The target is the ribosomal silencing factor RsfS from Bacillota: MENLAKFVKSLDEKHAEDIVVLDMQNHSPIYDYMIITTAKNDRLAQGIIRELKDLEGTTDLTLKHIEGAHHAEWVLADFGTIVVHVFTPETRLEYNLEKLWADVPRVNIEGMLV

The starting binder is an antibody Fv: VH: QVQLQESGPGLVKPSETLSLTCTVSGFSVSNHGLHWVRQAPGKGLEWLGVINTKGKTFYNTPFTSRLTISVDTSKNQFSLKLSSVTAADTAVYYCARQEGTALDHWGQGTLVTVSS VL: EIVLTQSPDFQSVTPKEKVTITCRASQSIFESLHWYQQKPDQSPKLLIKHASTLESGIPSRFSGSGSGTDFTLTINSLEAEDAATYYCQQYFTIPITFGQGTKLEIK

Structure prediction before any mutation:
């Protein structure tokens, strides 16, 4: 939760939109949390990922890999137990991960945004 | 060196429980997801399930009622129990370590034959 | 459940040739796909992670590409020791699934 709050704050500070956090602990053997968010364009998405990497110094998480470097519309950053999906608006609606994971509990992030 | 080794009976009677142990060295069972995968003779790979670093288990759908995966951290081992076996459960059984998202090290496999 | 369909099921190949194996997912899995090699009478061996990342210790003649639903494993200059069965595997959702396998034999 402390690591998760730092990720959510970093995304918000970099103007990521519509941040949704899924509690994957009963639905994935790999990830504890999946963060889904929107970036206006691919340049903002890359900036968001670079900012998230700076959290390695304040958490025990490291960036394991990035997916979608050649797909400007969907970028995935894997920090081991936290994975971040950054979409452009149209691509988020097309793939609709929220629908795929509709039965997964959401995390209330309102306290992390203060 | 990371190593995994399956052990257990090679012959199991129908309706009984198949029980296997994976003994590992070069890493702690508490630090990795631990998988079982099987391969029927001449067939492809079939994922059975995993126990993650928090002790949570995830099983392939056909096996949810018959499969138990457990870990013994004191012996650095994890195990598989598959109940009510039939001839369809005859296969080579592999244990495998998860590193990140991939199964980076596998045991050599052990053939289990279900026959009366 | 996500079904992975490999093509071809079997291929007889000549050393030094370029070989391409495909894996198609029944829905988009982004880049959440690994490739494994299984030589006769051996356990599977990890080759490629995340569609395109070569595992440490794997010869550079192996490469992977693709995203979404269509993925390719390429062996740029086949060697005799590459005779094996190759499996793709997705980790996008549980249950984790494998393709049915592609067997390569040397002519």
């Amino acid at each position: 939760m402390e690591n998760l709050a730092k990720f959510v704050k970093s995304l918000d500070e970099k103007h990521a939109e519509d941040i949704v956090v899924l509690d994957m602990q009963n639905h994935s053997p790999i990830y504890d949390y999946m963060i889904i968010t929107t970036a206006k364009n691919d340049r903002l998405a890359q900036g968001i990922i670079r900012e998230l990497k700076d959290l390695e110094g304040t958490t025990d998480l490291t960036l394991k890999h990035i997916e979608g470097a050649h797909h400007a519309e969907w970028v995935l950053a894997d920090f081991g137990t936290i994975v971040v999906h950054v979409f452009t608006p149209e691509t988020r609606l097309e793939y609709n991960l929220e629908k795929l994971w509709a039965d997964v509990p959401r995390v209330n992030i309102e306290g992390m945004l203060v | 060196q990371v190593q995994l080794q399956e052990s257990g009976p090679g012959l199991v009677k129908p309706s009984e429980t198949l029980s296997l142990t994976c003994t590992v060295s070069g890493f702690s069972v508490s630090n990795h997801g631990l998988h079982w995968v099987r391969q029927a003779p001449g067939k492809g790979l079939e994922w059975l399930g995993v126990i993650n670093t928090k002790g949570k288990t995830f099983y392939n759908t056909p096996f949810t009622s018959r499969l138990t995966i457990s870990v013994d951290t004191s012996k650095n081992q994890f195990s598989l129990k598959l109940s009510s076996v039939t001839a369809a459960d005859t296969a080579v059984y592999y244990c495998a370590r998860q590193e990140g998202t991939a199964l980076d090290h596998w045991g050599q496999g052990t053939l289990v034959t279900v026959s009366s | 459940e996500i079904v992975l369909t490999q093509s071809p099921d079997f291929q007889s190949v000549t050393p030094k040739e370029k070989v391409t194996i495909t894996c198609r997912a029944s829905q988009s899995i982004f880049e959440s796909l690994h490739w494994y090699q299984q030589k006769p009478d051996q356990s599977p061996k990890l080759l490629i992670k995340h569609a395109s990342t070569l595992e440490s210790g794997i010869p550079s003649r192996f490469s992977g590409s693709g995203s979404g639903t269509d993925f390719t494993l390429t062996i740029n200059s086949l060697e005799a020791e590459d005779a094996a069965t190759y499996y793709c595997q997705q980790y996008f959702t549980i249950p984790i699934t494998f393709g049915q396998g592609t067997k390569l034999e040397i002519k």

Binder residues carry H: or L: for the heavy or light chain, and target residues have no prefix. Numbering runs sequentially along each chain rather than by an antibody scheme. All structures and binding outcomes here are computed predictions, not measurements.

The site has three parts. A target loop from Gln25 to Asp32 meets CDR-H2, CDR-H3 and CDR-L3. A sheet facing the light chain mixes nonpolar Trp74, Leu76 and Phe87 with charged Lys64, Glu67 and Asp78. Beside it lies a helical stretch bearing Tyr95, Leu97, Leu100 and Trp101.

## Design 1: both CDR3 loops

We begin with H:A102Y + L:I94H. H:Ala102 has no consistent contact with the target, while L:Ile94 rests on Pro29. The variant is predicted to bind far worse than the start, so neither swap is kept. It has no reliable placement on the target, leaving no contacts to explain the loss. The cause could lie in the pairing or its surroundings as much as in either residue.

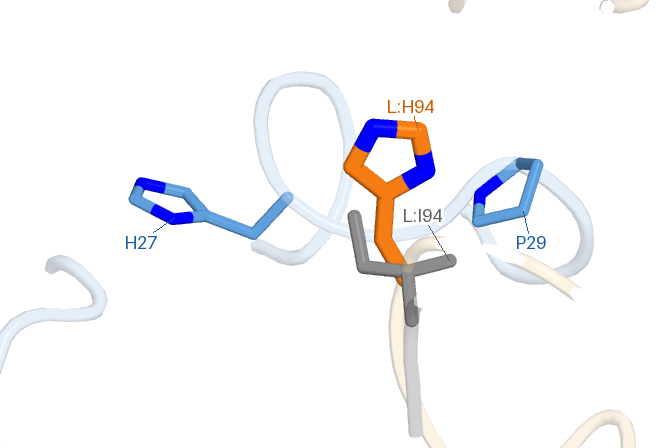
L:I94H near His27 and Pro29, with the old side chain gray, the new one orange and target residues blue. Dashes in these pictures mark polar contacts in a single prediction; only those that persist from model to model count as bonds in the text.

## Design 2: CDR-L1 and CDR-L2

In L:F30Q + L:H50N, two rings become amides. L:Phe30 lies against Glu67, Trp74 and Leu76, and L:His50 hydrogen-bonds to His65 and Glu67. The modelled interaction suffers badly, and we stay with the start. No dependable complex emerges. Small polar amides may cover the sheet poorly, though the two swaps cannot be separated.

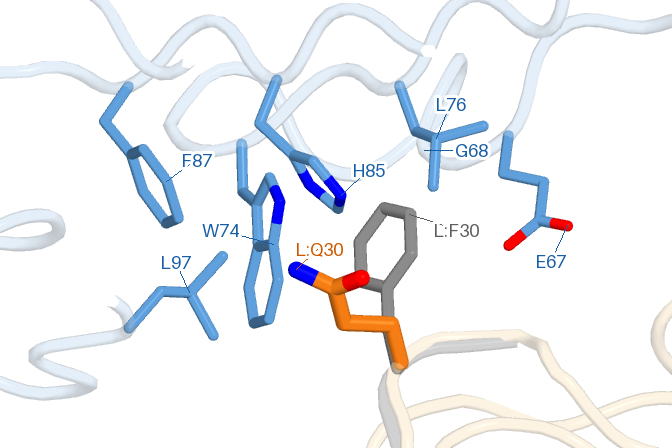
L:F30Q laid onto the earlier pose, near Glu67, Trp74, Leu76 and Phe87.

## Design 3: a glycine and a serine

H:G100Q + L:S28I enlarges two small residues. H:Gly100 only grazes Ile30, and L:Ser28 touches Tyr95. The predicted consequence for complex formation is a gain, making this the best design so far.

H:Gln100 reaches Lys64, and L:Ile28 offers Tyr95 a larger nonpolar surface. L:Phe30 trades Glu67 and Leu76 for His85, Phe87 and Tyr95, while L:His50 loses its hydrogen bond to His65. Better packing around the target's aromatic residues may be the reason, but either swap could contribute.

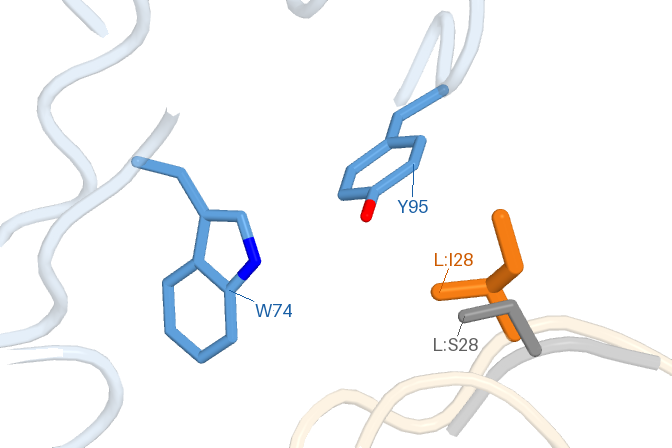
L:S28I beside Trp74 and Tyr95.

## Design 4: along CDR-L3

Next comes L:Y91L + L:F92Y + L:I94H + L:I96A. L:Tyr91 touches Ile30 and hydrogen-bonds to Glu67, L:Phe92 meets Leu100, L:Ile94 sits on Pro29, and L:Ile96 has no regular target partner. The result is predicted to be a tighter binder than design 3, and all four swaps go forward.

L:Leu91 keeps Ile30 but gives up the Glu67 bond, L:His94 keeps Pro29, and L:Ala96 stays out of contact. L:Tyr92 now lies against Tyr31, Met34 and Trp101 and hydrogen-bonds to His85. Elsewhere, L:Phe30 exchanges Tyr95 for Leu76, and H:Lys56 bonds to the Gln25 backbone. Tyrosine plausibly suits this nonpolar patch with a polar partner at its edge, though its share is not isolated. L:I94H also appeared in design 1, so histidine is acceptable there in at least this setting.

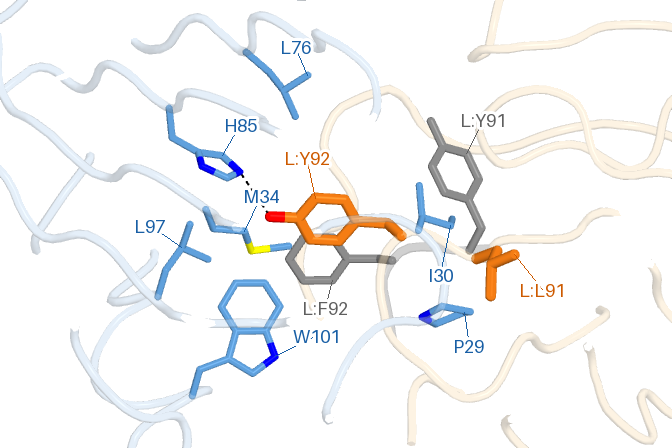
L:F92Y and L:Y91L among Pro29, Ile30, Met34, His85 and Trp101.

## Design 5: swaps across three loops

This design carries H:Q100Y + L:I28S + L:F30L + L:L91Y. H:Gln100 touches Lys64, L:Ile28 touches Tyr95 and L:Leu91 touches Ile30, while L:Phe30 nestles among Trp74, Leu76, His85, Phe87 and Leu97. Versus the best design so far, the variant is predicted to be much the weaker binder and is dropped.

The pose shifts. H:Tyr100 moves to Ile30 and L:Tyr91 to Pro29, L:Ser28 loses steady contact, and L:Leu30 reaches only Leu76. New contacts form at Asn26 and His27, but CDR-H2 loses contacts with Pro29 and its salt bridge to Asp32. Shrinking the CDR-L1 side chains may loosen an anchor that positions the whole Fv.

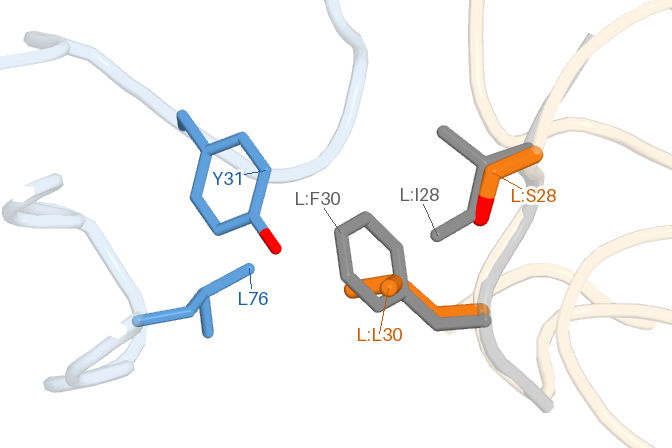
L:F30L and L:I28S with Tyr31 and Leu76, the old binder laid onto the new pose.

## Design 6: polar residues of CDR-H2

H:N52M + H:K56T alters residues facing the target loop. H:Asn52 hydrogen-bonds to the Pro29 backbone, and H:Lys56 to Asn26 and the Gln25 backbone. For this variant, predicted binding deteriorates sharply, and design 4 stands. Its placement is uncertain, but methionine cannot replace asparagine as a hydrogen-bond donor, and threonine probably lacks the reach of lysine.

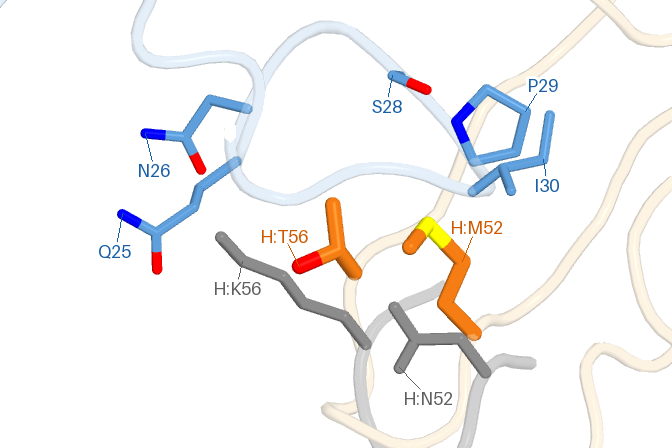
H:N52M and H:K56T by Gln25, Asn26 and Pro29.

## Design 7: CDR-H3 and CDR-L1

Here we have H:Q98E + H:Q100Y + L:F30L + L:S32K. H:Gln98 brushes Ile30 and L:Ser32 brushes Glu67, while H:Gln100 meets Lys64 and L:Phe30 occupies its pocket around Leu76. The variant is expected to bind far worse than design 4 and is set aside.

H:Glu98 still hardly meets Ile30, and H:Tyr100 stays on Lys64. L:Lys32 forms a salt bridge with Asp78, but L:Leu30 again retains only Leu76, and L:Glu31 leaves Glu67 and Trp74 for His65. The lost packing may outweigh anything the salt bridge offers.

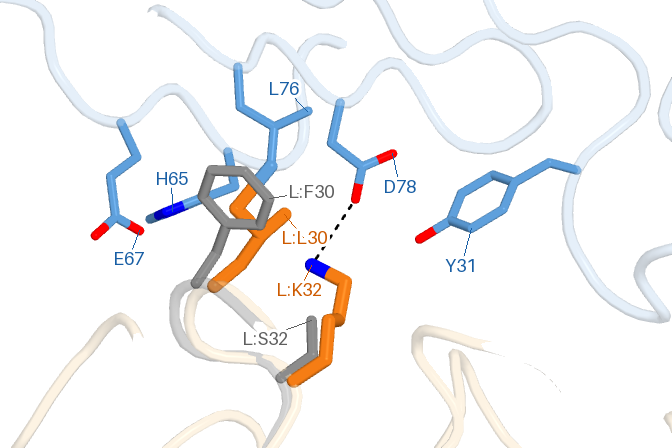
L:F30L and L:S32K near Glu67, Leu76 and Asp78, the old binder laid onto the new pose.

## Design 8: tyrosines in CDR-H2

The swaps are H:K54Y + H:F58Y. H:Lys54 forms a salt bridge with Asp32, and H:Phe58 lies over Ser28 and Pro29. The computed interaction suffers greatly, so we keep design 4. The model finds no convincing arrangement. Losing the charge pair is a likely cause, though the added hydroxyl on H:Tyr58 could also matter.

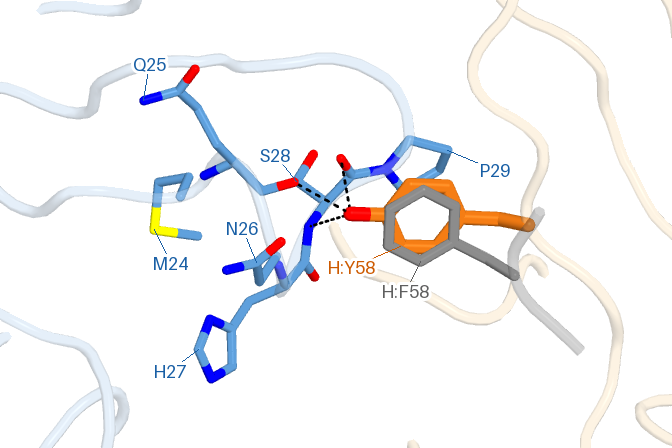
H:F58Y alongside the target stretch from Met24 to Pro29.

## Design 9: swaps across four loops

Now take H:K56R + H:Q100Y + L:I28S + L:L91Y. H:Lys56 bonds to Gln25 and Asn26, while H:Gln100, L:Ile28 and L:Leu91 touch Lys64, Tyr95 and Ile30 respectively. The predicted effect on complex formation is a large loss, and nothing carries forward.

There is no trustworthy pose to inspect. Three swaps are shared with design 5, so keeping L:Phe30 seems insufficient to rescue them, although the arginine complicates that comparison.

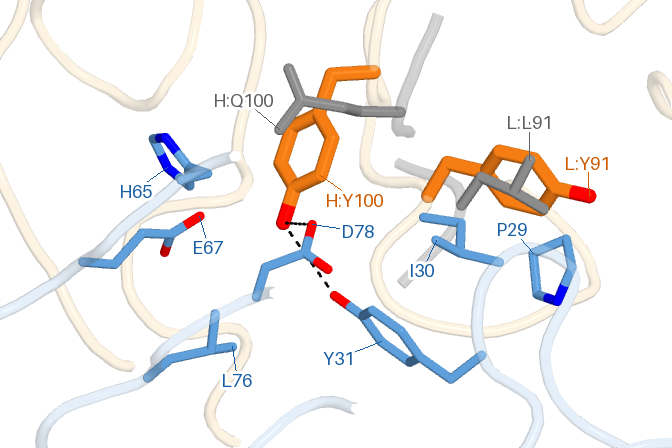
H:Q100Y and L:L91Y near Pro29, Ile30, His65 and Glu67.

## Design 10: a lysine and an isoleucine

H:Q100K + L:L91I replaces the glutamine on Lys64 and the leucine on Ile30. The result is modelled as a much looser binder than design 4, which remains the best design so far.

H:Lys100 lies against Lys64 and His65 and bonds to the Lys64 backbone, and L:Ile91 touches Pro29 and Ile30. These contacts do not explain the loss. A positive charge beside Lys64, or isoleucine's branching close to the backbone, might carry a cost.

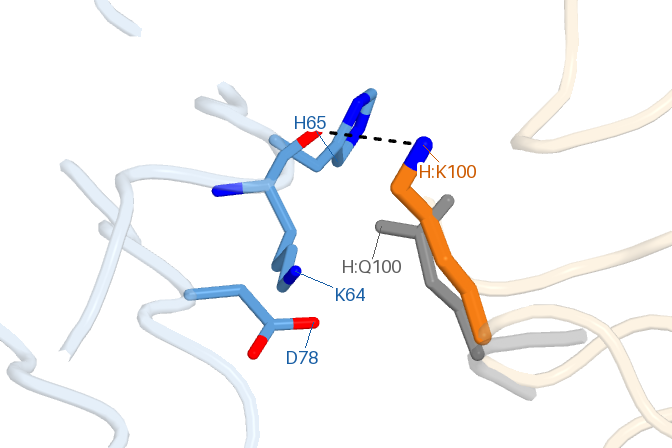
H:Q100K with Lys64, His65 and Asp78.

## Design 11: rings on both chains

The next set is H:T53Y + H:Q98F + L:Y92F + L:H94A. H:Thr53 has no lasting target contact, and H:Gln98 skims Ile30. L:Tyr92 touches Tyr31, Met34 and Trp101 and bonds to His85, while L:His94 covers Pro29. Against design 4, this is predicted to be a far weaker binder and is not kept.

H:Tyr53 reaches Thr81 and H:Phe98 settles on Ile30. However, L:Phe92 retains only Trp101, L:Ala94 scarcely reaches His27 and Pro29, and H:Lys56 loses its Gln25 bond. The new heavy-chain packing apparently cannot make up for a thinner CDR-L3 interface.

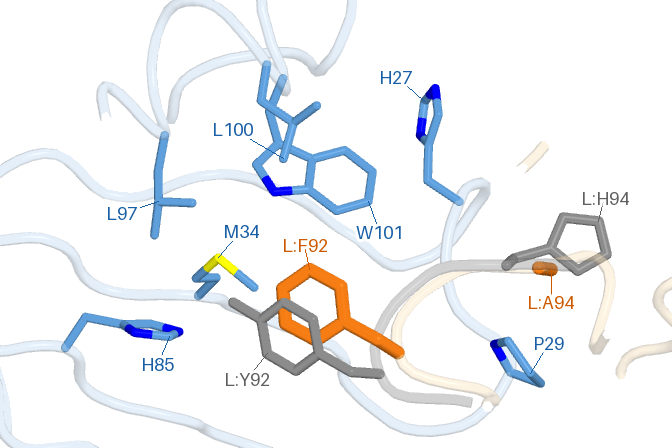
L:Y92F and L:H94A with Pro29, Met34, His85 and Trp101.

## Design 12: aspartates in CDR-L1

L:E31D + L:S32D changes two neighbours. L:Glu31 touches Trp74 and Glu67 and makes a backbone hydrogen bond to the latter, despite their like charges. L:Ser32 only grazes Glu67. Predicted binding deteriorates severely, leaving design 4 in place. The complex is poorly defined, but two short acidic side chains near Glu67 would plausibly be repelled.

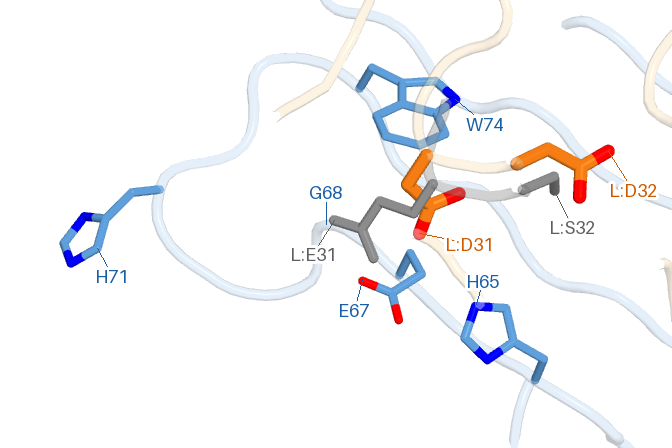
L:E31D and L:S32D near His65, Glu67, Gly68 and Trp74.

## Design 13: shorter CDR-L1 side chains

L:F30A + L:E31D trims the phenylalanine in the pocket around Leu76 and the glutamate lying on Glu67 and Trp74. The variant is predicted to bind far worse than design 4 and is discarded. No pose is secure enough to read. Alanine would presumably leave the pocket empty, but L:E31D, shared with design 12, may contribute too.

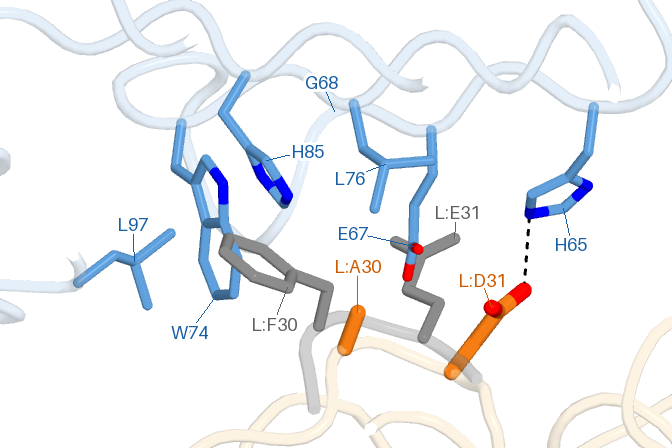
L:F30A and L:E31D with Glu67, Trp74, Leu76 and His85.

## Design 14: a tyrosine and a leucine

H:Q100Y + L:F30L now appears without other swaps. H:Gln100 rests on Lys64, and L:Phe30 contacts Trp74, Leu76, His85, Phe87 and Leu97. The predicted interaction suffers heavily, so design 4 stays.

Although the binder has no reliable position, this pair is evidently enough for a large loss and could account for designs 5 and 7. There, leucine reached little of the pocket, but the tyrosine remains a suspect as well.

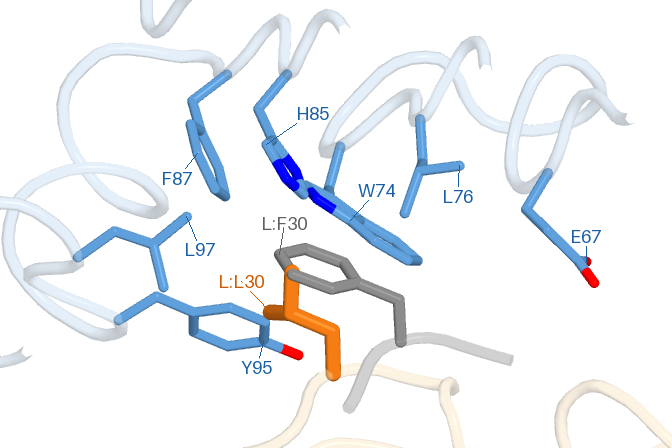
L:F30L among Trp74, Leu76, His85, Phe87 and Leu97.

## Design 15: an alanine and a serine

H:A102Y + L:S32K enlarges two small side chains. H:Ala102 makes no consistent target contact, and L:Ser32 just brushes Glu67. The computed consequence for complex formation is a gain over design 4, and both swaps are kept.

L:Lys32 forms salt bridges with Glu67 and Asp78, hydrogen-bonds to Tyr31 and lies along Leu76. H:Tyr102 remains out of steady contact, while H:Gln98 closes onto Ile30 and L:Leu91 adds Pro29. Matching the acidic patch with a positive charge is the likeliest explanation, though the tyrosine could help indirectly. Both swaps appeared earlier in designs that lost ground; unlike in design 7, the lysine here has L:Phe30 and H:Gln100 in place.

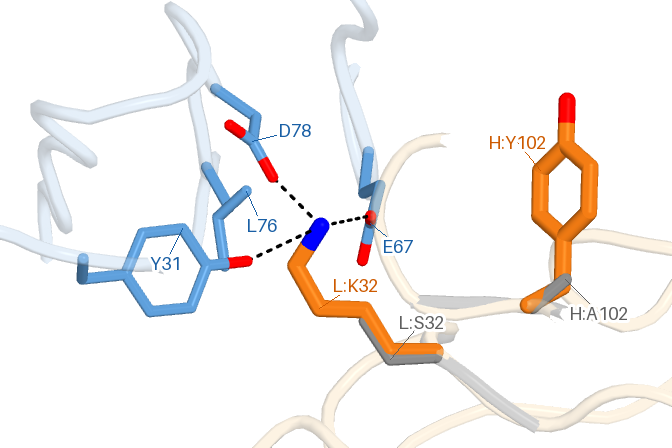
L:S32K and H:A102Y with Tyr31, Glu67, Leu76 and Asp78.

## What the target wants

Design 15 is the best overall, predicted to bind far better than the start through a confidently modelled interface. It combines the swaps of designs 3, 4 and 15.

Its sequence is: VH: QVQLQESGPGLVKPSETLSLTCTVSGFSVSNHGLHWVRQAPGKGLEWLGVINTKGKTFYNTPFTSRLTISVDTSKNQFSLKLSSVTAADTAVYYCARQEQTYLDHWGQGTLVTVSS VL: EIVLTQSPDFQSVTPKEKVTITCRASQIIFEKLHWYQQKPDQSPKLLIKHASTLESGIPSRFSGSGSGTDFTLTINSLEAEDAATYYCQQLYTHPATFGQGTKLEIK

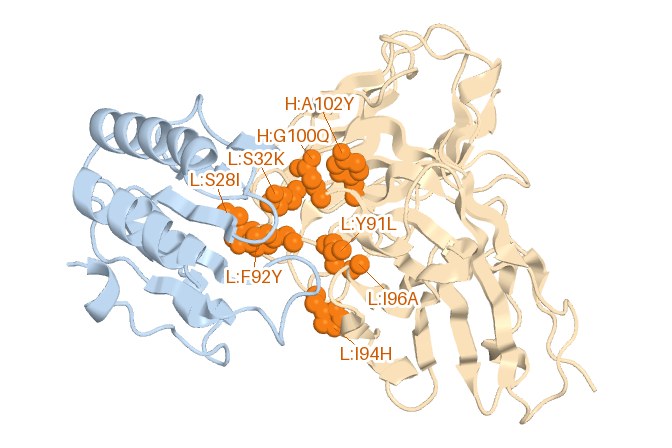
The final complex, with the target pale blue, the binder pale orange and side chains that differ from the start as orange spheres.

No swap was tested alone, so each preference is an inference. On the sheet and helix, the predictions favor an aromatic L:Phe30 in the pocket around Leu76, a long cationic L:Lys32 between Glu67 and Asp78, and a nonpolar L:Ile28 on Tyr95. They also favor L:Tyr92, whose ring and hydroxyl suit Met34 and His85, and a neutral, polar H:Gln100 beside Lys64.

On the target loop, they favor keeping the hydrogen-bond donors H:Asn52 and H:Lys56, and the positive charge of H:Lys54 opposite Asp32. H:Phe58, L:Leu91 and L:His94 supply the rings and aliphatic surface that enclose Pro29 and Ile30.

The predictions disfavor combinations that shrink L:Phe30, put aspartates near Glu67, remove the polar contacts of CDR-H2 or L:Tyr92, or replace H:Gln100 with tyrosine or lysine. New contacts elsewhere do not appear to make up for those changes.